The target, an OmpA-like domain-containing protein from the Bacteroidota/Chlorobiota group: MPEVCTTASELSPAFFERNSSTLTEEARSSLEENADILSQCPNLSVRIEGYAAPGERNTASLSEDRSEAAADFYQNHGVPVTRTMTGGQGQVEGMTSKKGGTRQYRRADSIPEREGDGM

The starting binder, a nanobody numbered sequentially along its chain: EVQLVESGGGLVQPGGSLTLSCAASGFTISKFQLAWYRQAPGKKRELVAGINKRGRADYMDSVKGRFTISRDNAKNSVYLQMNSLRAEDTAVYYCAANRSALGGIETYWGQGTLVTVSS

Backbone model:
Amino acid sequence: MPEVCTTASELSPAFFERNSSTLTEEARSSLEENADILSQCPNLSVRIEGYAAPGERNTASLSEDRSEAAADFYQNHGVPVTRTMTGGQGQVEGMTSKKGGTRQYRRADSIPEREGDGM
Amino acid sequence: EVQLVESGGGLVQPGGSLTLSCAASGFTISKFQLAWYRQAPGKKRELVAGINKRGRADYMDSVKGRFTISRDNAKNSVYLQMNSLRAEDTAVYYCAANRSALGGIETYWGQGTLVTVSS
């Protein structure tokens, strides 16, 4: 088993433009690095949490779409459907200011899960 | 109350076919990934097939080309078409629904339906 599979504790988030779930080039680059790790590690699954920033529209569906965009990328890069679990979390809790760096909350987080952790 | 109920199991000869059904109640499957698992006596439960919210499916190697997972969100149901059955496919088959939720994986399981492949 490659060492990366036992030491990987974080995968890179994908960030999005306002009111969009379309992957940017930066997001694709981050997801490609994640997909390479996931492909090396057949016993890892990824739980994908989508988020929206304060002030975005349709935050429930937008956050869901962001998680699905990341999952579609992984699935097109060799990660099986059964290793990619998605869900939108809506608006990030506790944020009230649109000027406080809202780009950082337009995201999909990829959380590695070992066999049995979420089952 | 949330339920997944499998049906369609039974006794079948090698080379035969069965269709398993799993009906969900108390929640809508449209927000969930769906999967079929199986467990043979004395063995660990193993993933057979999975299908994401958009209909993309993946399969374990030993069933690929013989089994087909499908979903019908309007009927709130997931199916497993099993063709060219072999003795080693004998198991209790379970359907499962899962999705990413904040802080974990939300998973519902069915009670299982027995498939016996015997001459």

The site combined a target helix carrying E64, E68, D72 and Q75, strands around R47 and M85, and the loop from P80 to T82. The nanobody's CDR2 met the helix and loop, its CDR3 lay against the strands, and its CDR1 residue Q33 hydrogen-bonded to the target backbone. All structures and changes in binding described here were computed, not measured. Each round edited the best design so far, called the baseline.

Round 1 changed N to Q at position 52 in CDR2, where asparagine hydrogen-bonded to target Q75. Predicted affinity fell, and the edit was dropped. Glutamine made the same bond, so the contacts did not explain the loss, though its extra length may have fitted less comfortably.

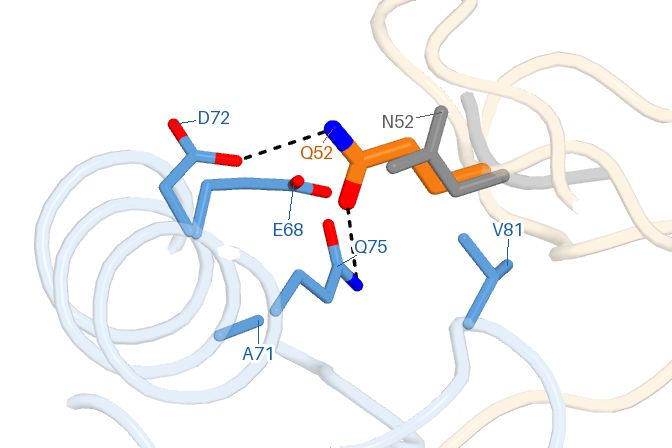
N to Q at position 52 near target Q75 and V81, with the old side chain gray, the new one orange and target residues blue. Throughout, dashed lines are the polar contacts of just the one model drawn; the discussion ignores those that don't recur across predictions.

Round 2 tried T to D at position 107 in CDR3, where threonine only grazed target M119. The variant ranked far lower and was discarded. It could not be placed reliably on the target, leaving any penalty from the new negative charge a guess.

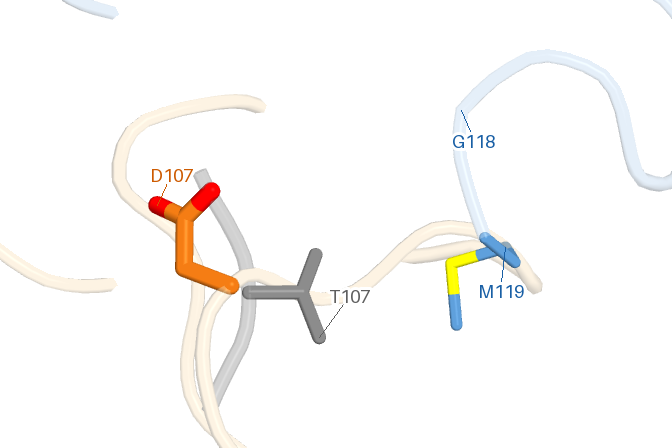
T to D at position 107, overlaid on the baseline pose beside target G118 and M119.

Round 3 paired two CDR3 edits, A to I at position 101 and L to R at position 102. The old residues used their backbones to hydrogen-bond with target R47 and Q89, respectively. Predicted binding was stronger, and both edits entered the baseline. The backbone bonds survived, arginine packed against and hydrogen-bonded to target Y51, and binder N98 settled against target M85. Arginine's long reach and polar tip plausibly helped, but this round alone could not divide the credit.

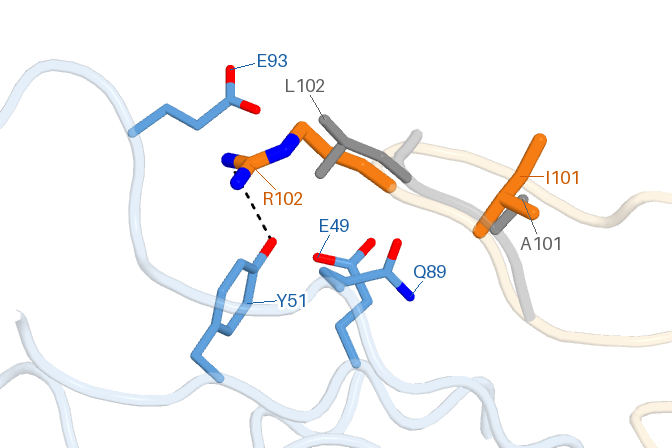
A to I at position 101 and L to R at position 102, with target Y51, Q89 and E93.

Round 4 changed S to L at position 100 and R to L at position 102. Serine had rested against target R47 and T86, bonding through its hydroxyl to the I48 backbone and through its own backbone to T86 and Q89. Arginine had engaged target Y51 and Q89. The modelled interface deteriorated, and neither edit stayed. Binder L100 spread across the strands without serine's hydrogen bonds, L102 merely brushed target Q89, and neighboring CDR3 backbone bonds vanished. Extra bulk may have pushed the loop out of position.

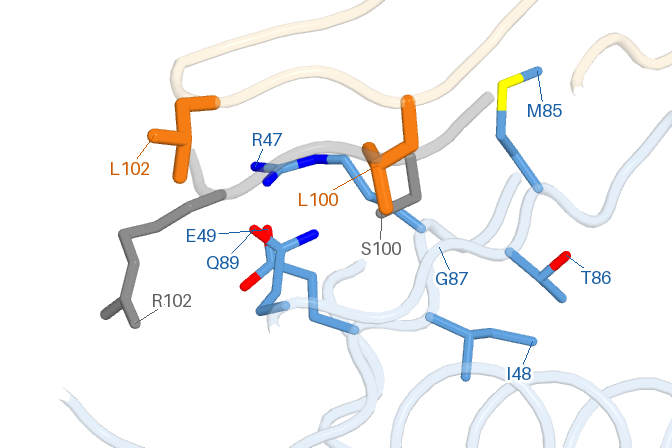
S to L at position 100 and R to L at position 102, with target R47, T86 and Q89.

Round 5 tried S to A at position 100, removing the hydroxyl that bonded to the backbone of target I48. Predicted affinity rose, and alanine was carried forward. It preserved the packing against target R47 and T86 and the backbone bonds to T86 and Q89. Burying a hydroxyl means stripping away its water, and serine's bond perhaps failed to repay that cost.

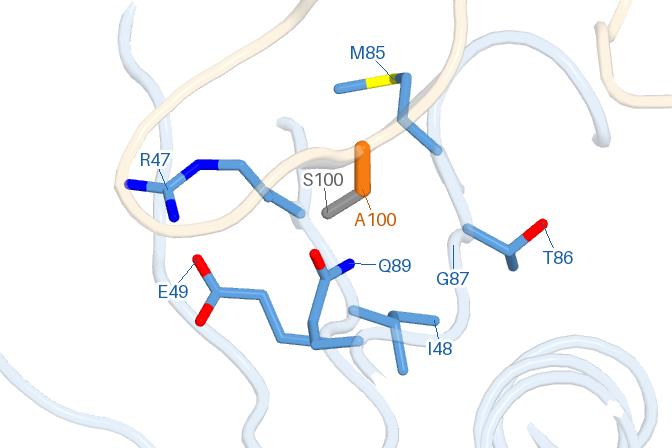
S to A at position 100, among target R47, I48, T86 and Q89.

Round 6 made the edit R to L at position 102 alone. In this baseline, arginine hydrogen-bonded to target Y51 and Q89 and leaned against the latter. The modelled interaction got weaker, so arginine remained. Leucine retained only the bond from its backbone to Q89, suggesting that this polar patch favored a side chain able to form hydrogen bonds.

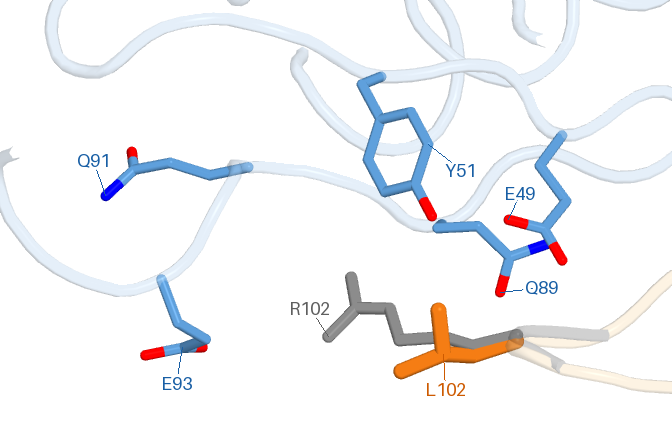
R to L at position 102, near target Y51, Q89 and E93.

Round 7 combined G to L at position 50 in CDR2 with A to D at position 100. Glycine had made glancing contact with target V81 and T82, while alanine sat against R47 and T86. Predicted binding was far weaker, and both edits were rejected. No trustworthy arrangement of the complex emerged. Crowding by leucine or burial of aspartate's charge could each have been responsible.

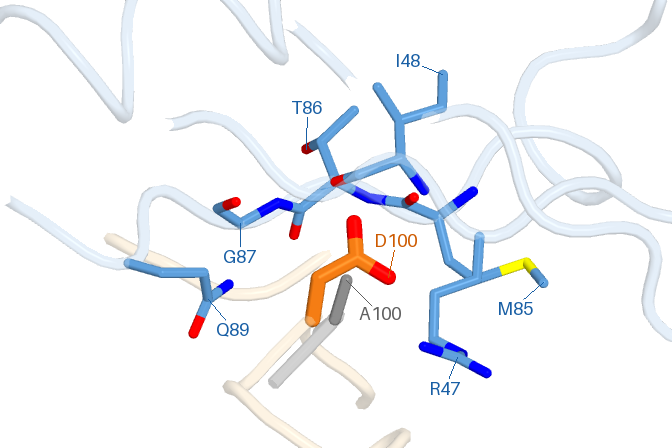
A to D at position 100, overlaid on the baseline pose near target R47, M85 and T86.

Round 8 changed K to S at position 53 in CDR2. Lysine had formed salt bridges with target E64 and E68 and a hydrogen bond with T86. Predicted affinity was essentially unchanged, and the baseline stood. Serine hydrogen-bonded to E68, while binder R54 and R99 picked up salt bridges to target E68 and E64, respectively, which may have compensated.

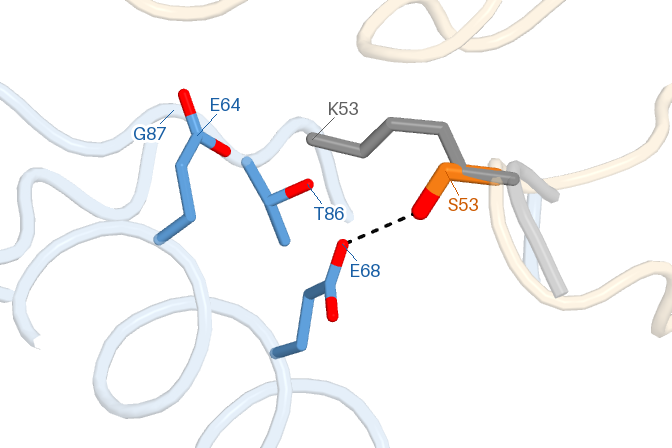
K to S at position 53, facing target E64, E68 and T86.

Round 9 tried D to Y at position 58 in CDR2. Aspartate had nestled against target P80 and V81, hydrogen-bonding to the V81 backbone. The modelled interface deteriorated sharply, so aspartate stayed. Tyrosine lay against V81 and T82 without that bond, and binder Q33 and R56 lost bonds to the target backbone at V81 and Q75. The large ring probably disturbed a polar network that suited a short hydrogen-bond acceptor.

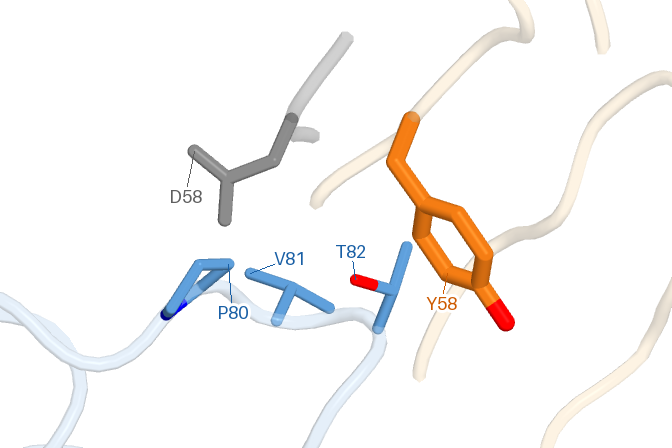
D to Y at position 58, beside target P80, V81 and T82.

Round 10 changed G to R at position 104, a CDR3 residue that skimmed target R47 and E49. The variant ranked about the same and was not adopted. Arginine hardly engaged those residues either, suggesting that a side chain here had room but little to do.

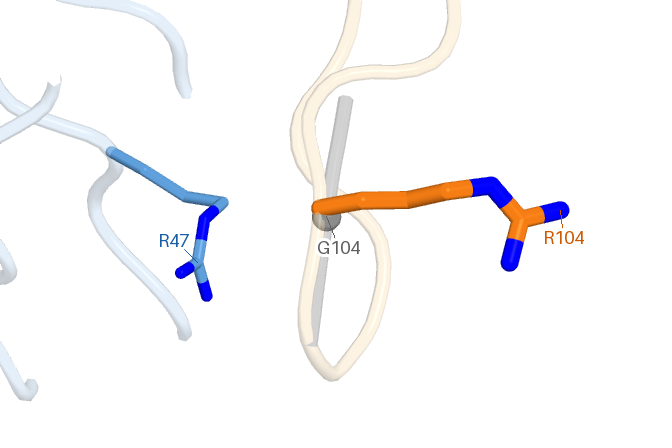
G to R at position 104, near target R47.

Round 11 joined N to S at position 52 with N to Q at position 98 in CDR3. Binder N52 had bonded to target Q75 and rested on V81, while N98 lay at the fringe of target M85. The modelled interaction got stronger, and the pair joined the baseline. Serine kept the V81 contact without the Q75 bond, and binder Q98 and A100 both packed against M85. A smaller residue at 52 and longer reach at 98 may have improved the fit, though neither edit was tested alone.

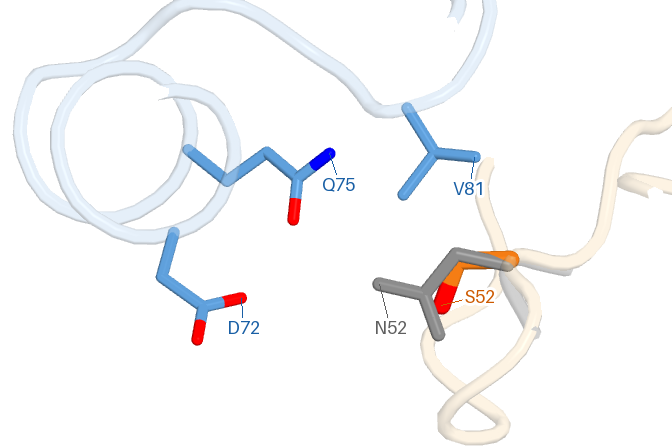
N to S at position 52, with target D72, Q75 and V81.

Round 12 changed S to I at position 52 and D to W at position 58. Both old residues touched target V81, and aspartate also contacted P80 and bonded to the V81 backbone. Predicted affinity fell steeply, and the edits were set aside. Isoleucine made little contact, tryptophan lay on V81 and T82 without the bond, and binder R56 lost its hold on target Q75 and N76. The resemblance to round 9 pointed to the ring at 58, although isoleucine may have contributed.

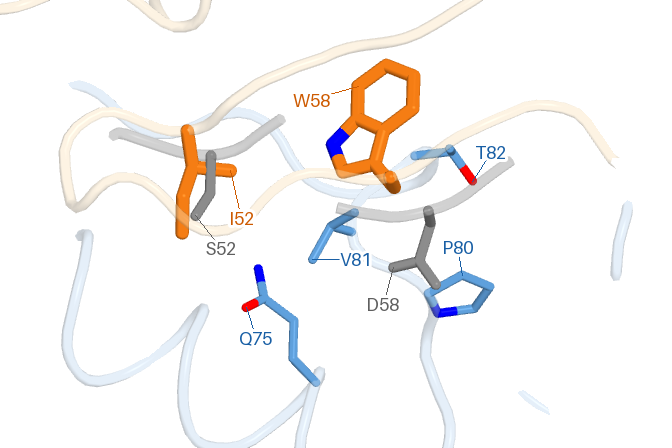
S to I at position 52 and D to W at position 58, with target Q75, P80, V81 and T82.

Round 13 combined A to S at position 100 with I to Y at position 105 in CDR3. Alanine had packed against target R47, M85 and T86, and isoleucine against M85. The design ranked far lower and was abandoned. Yet serine regained its bond to target I48, and tyrosine reached R47 and E113 as well as M85, so the contacts offered no clear explanation. Round 5 had already favored alanine over serine, and tyrosine's share of the loss remained unknown.

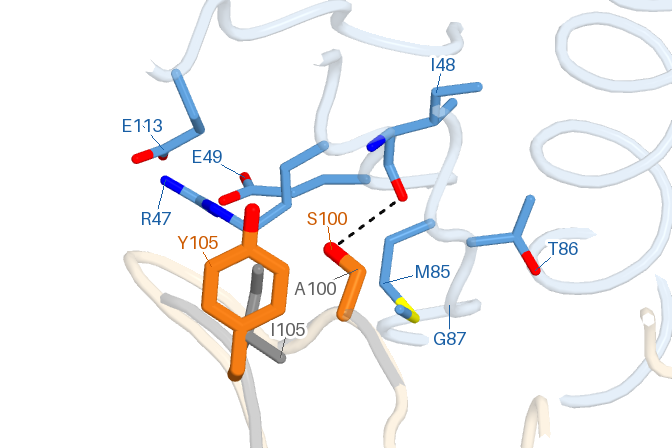
A to S at position 100 and I to Y at position 105, with target R47, I48, M85 and E113.

Round 14 tried I to D at position 101, where isoleucine lightly touched target R47, E49 and Q89. Predicted binding was weaker, and isoleucine was retained. Aspartate made only faint contact with E49 and Q89, and binder A100 lost its packing against target M85. A negative charge near the acidic E49 may have been unfavorable.

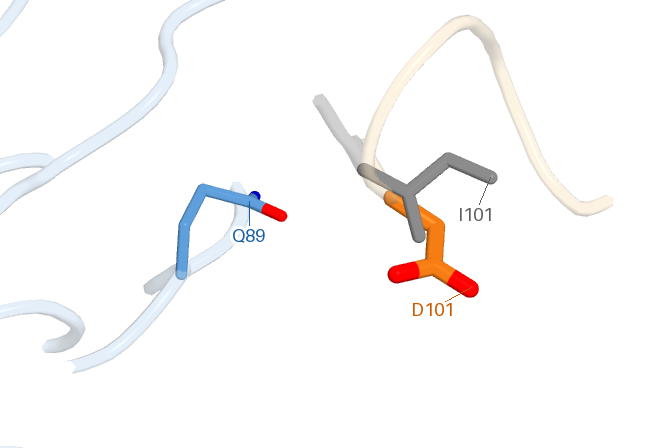
I to D at position 101, beside target Q89.

Round 15 made two CDR3 edits, R to K at position 99 and G to L at position 103. Arginine had brushed target M85 and T86, and glycine's backbone had bonded to E49. The modelled interaction weakened, leaving the baseline as it was. The contacts were unchanged and did not reveal why, though the loop may have needed glycine's flexibility.

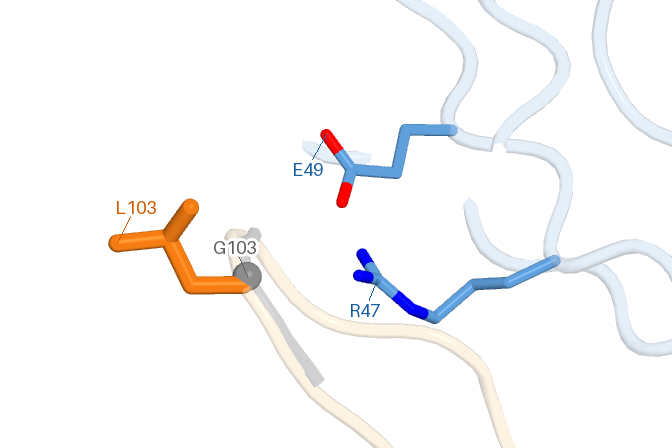
G to L at position 103, near target R47 and E49.

Round 16 paired R to K at position 54 in CDR2 with Q to F at position 98. Arginine had rested on target E68 and formed a salt bridge with D72, while glutamine touched M85. Predicted affinity held roughly level, and neither edit was kept. Lysine reproduced arginine's contacts, as expected if charge was what mattered, and phenylalanine met target M119 instead of M85. The edits may have been individually neutral or offset each other.

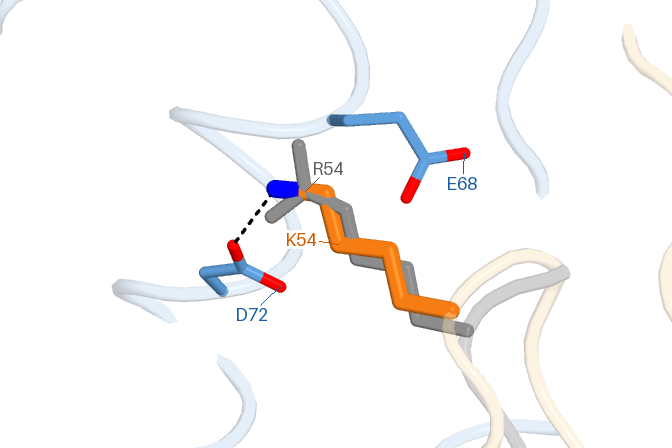
R to K at position 54, facing target E68 and D72.

The best design was the baseline set in round 11, which ranked far higher than the start and had a confidently predicted interface. It carried N to S at position 52, N to Q at position 98, S to A at position 100, A to I at position 101 and L to R at position 102.

Its sequence: EVQLVESGGGLVQPGGSLTLSCAASGFTISKFQLAWYRQAPGKKRELVAGISKRGRADYMDSVKGRFTISRDNAKNSVYLQMNSLRAEDTAVYYCAAQRAIRGGIETYWGQGTLVTVSS

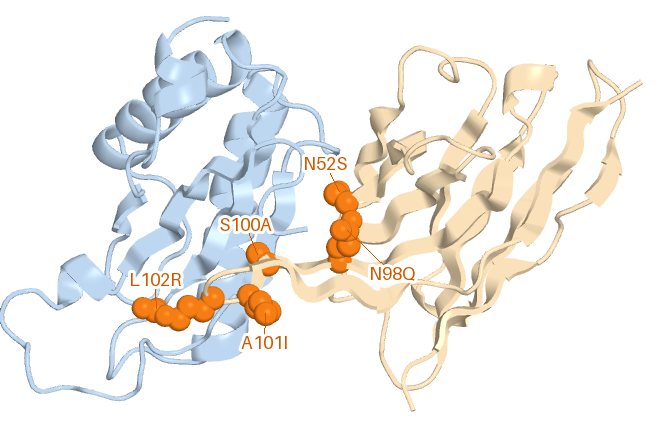
The whole final complex, with the target pale blue, the binder pale orange and side chains that differ from the start as orange spheres.

Along this target's strands, the predictions favored a close-fitting CDR3 held by backbone hydrogen bonds from binder positions 100, 102 and 103. That meant a small nonpolar alanine at 100 and a long, positive arginine at 102, which in the final model formed a salt bridge with target E93. Binder Q33, Q98, A100 and I105 gathered around target M85, with Q33 also bonding to the target backbone.

At the helix and loop, the favored design set positive side chains at binder positions 53 and 54 against target E64, E68 and D72, although serine was tolerated at 53. It kept position 52 small, used R56 to hold target Q75 and N76, and placed a short aspartate at 58 against the backbone of target V81.

The predictions argued against aromatic rings at binder position 58, glutamine at 52, leucine at 102 and aspartate at 101 or 107. Bulk or charge at 100 and larger residues at 50, 103 and 105 also looked risky, though these were tried only in pairs. Overall, the modelled interface favored a snug fit with intact backbone bonds over simply adding contacts.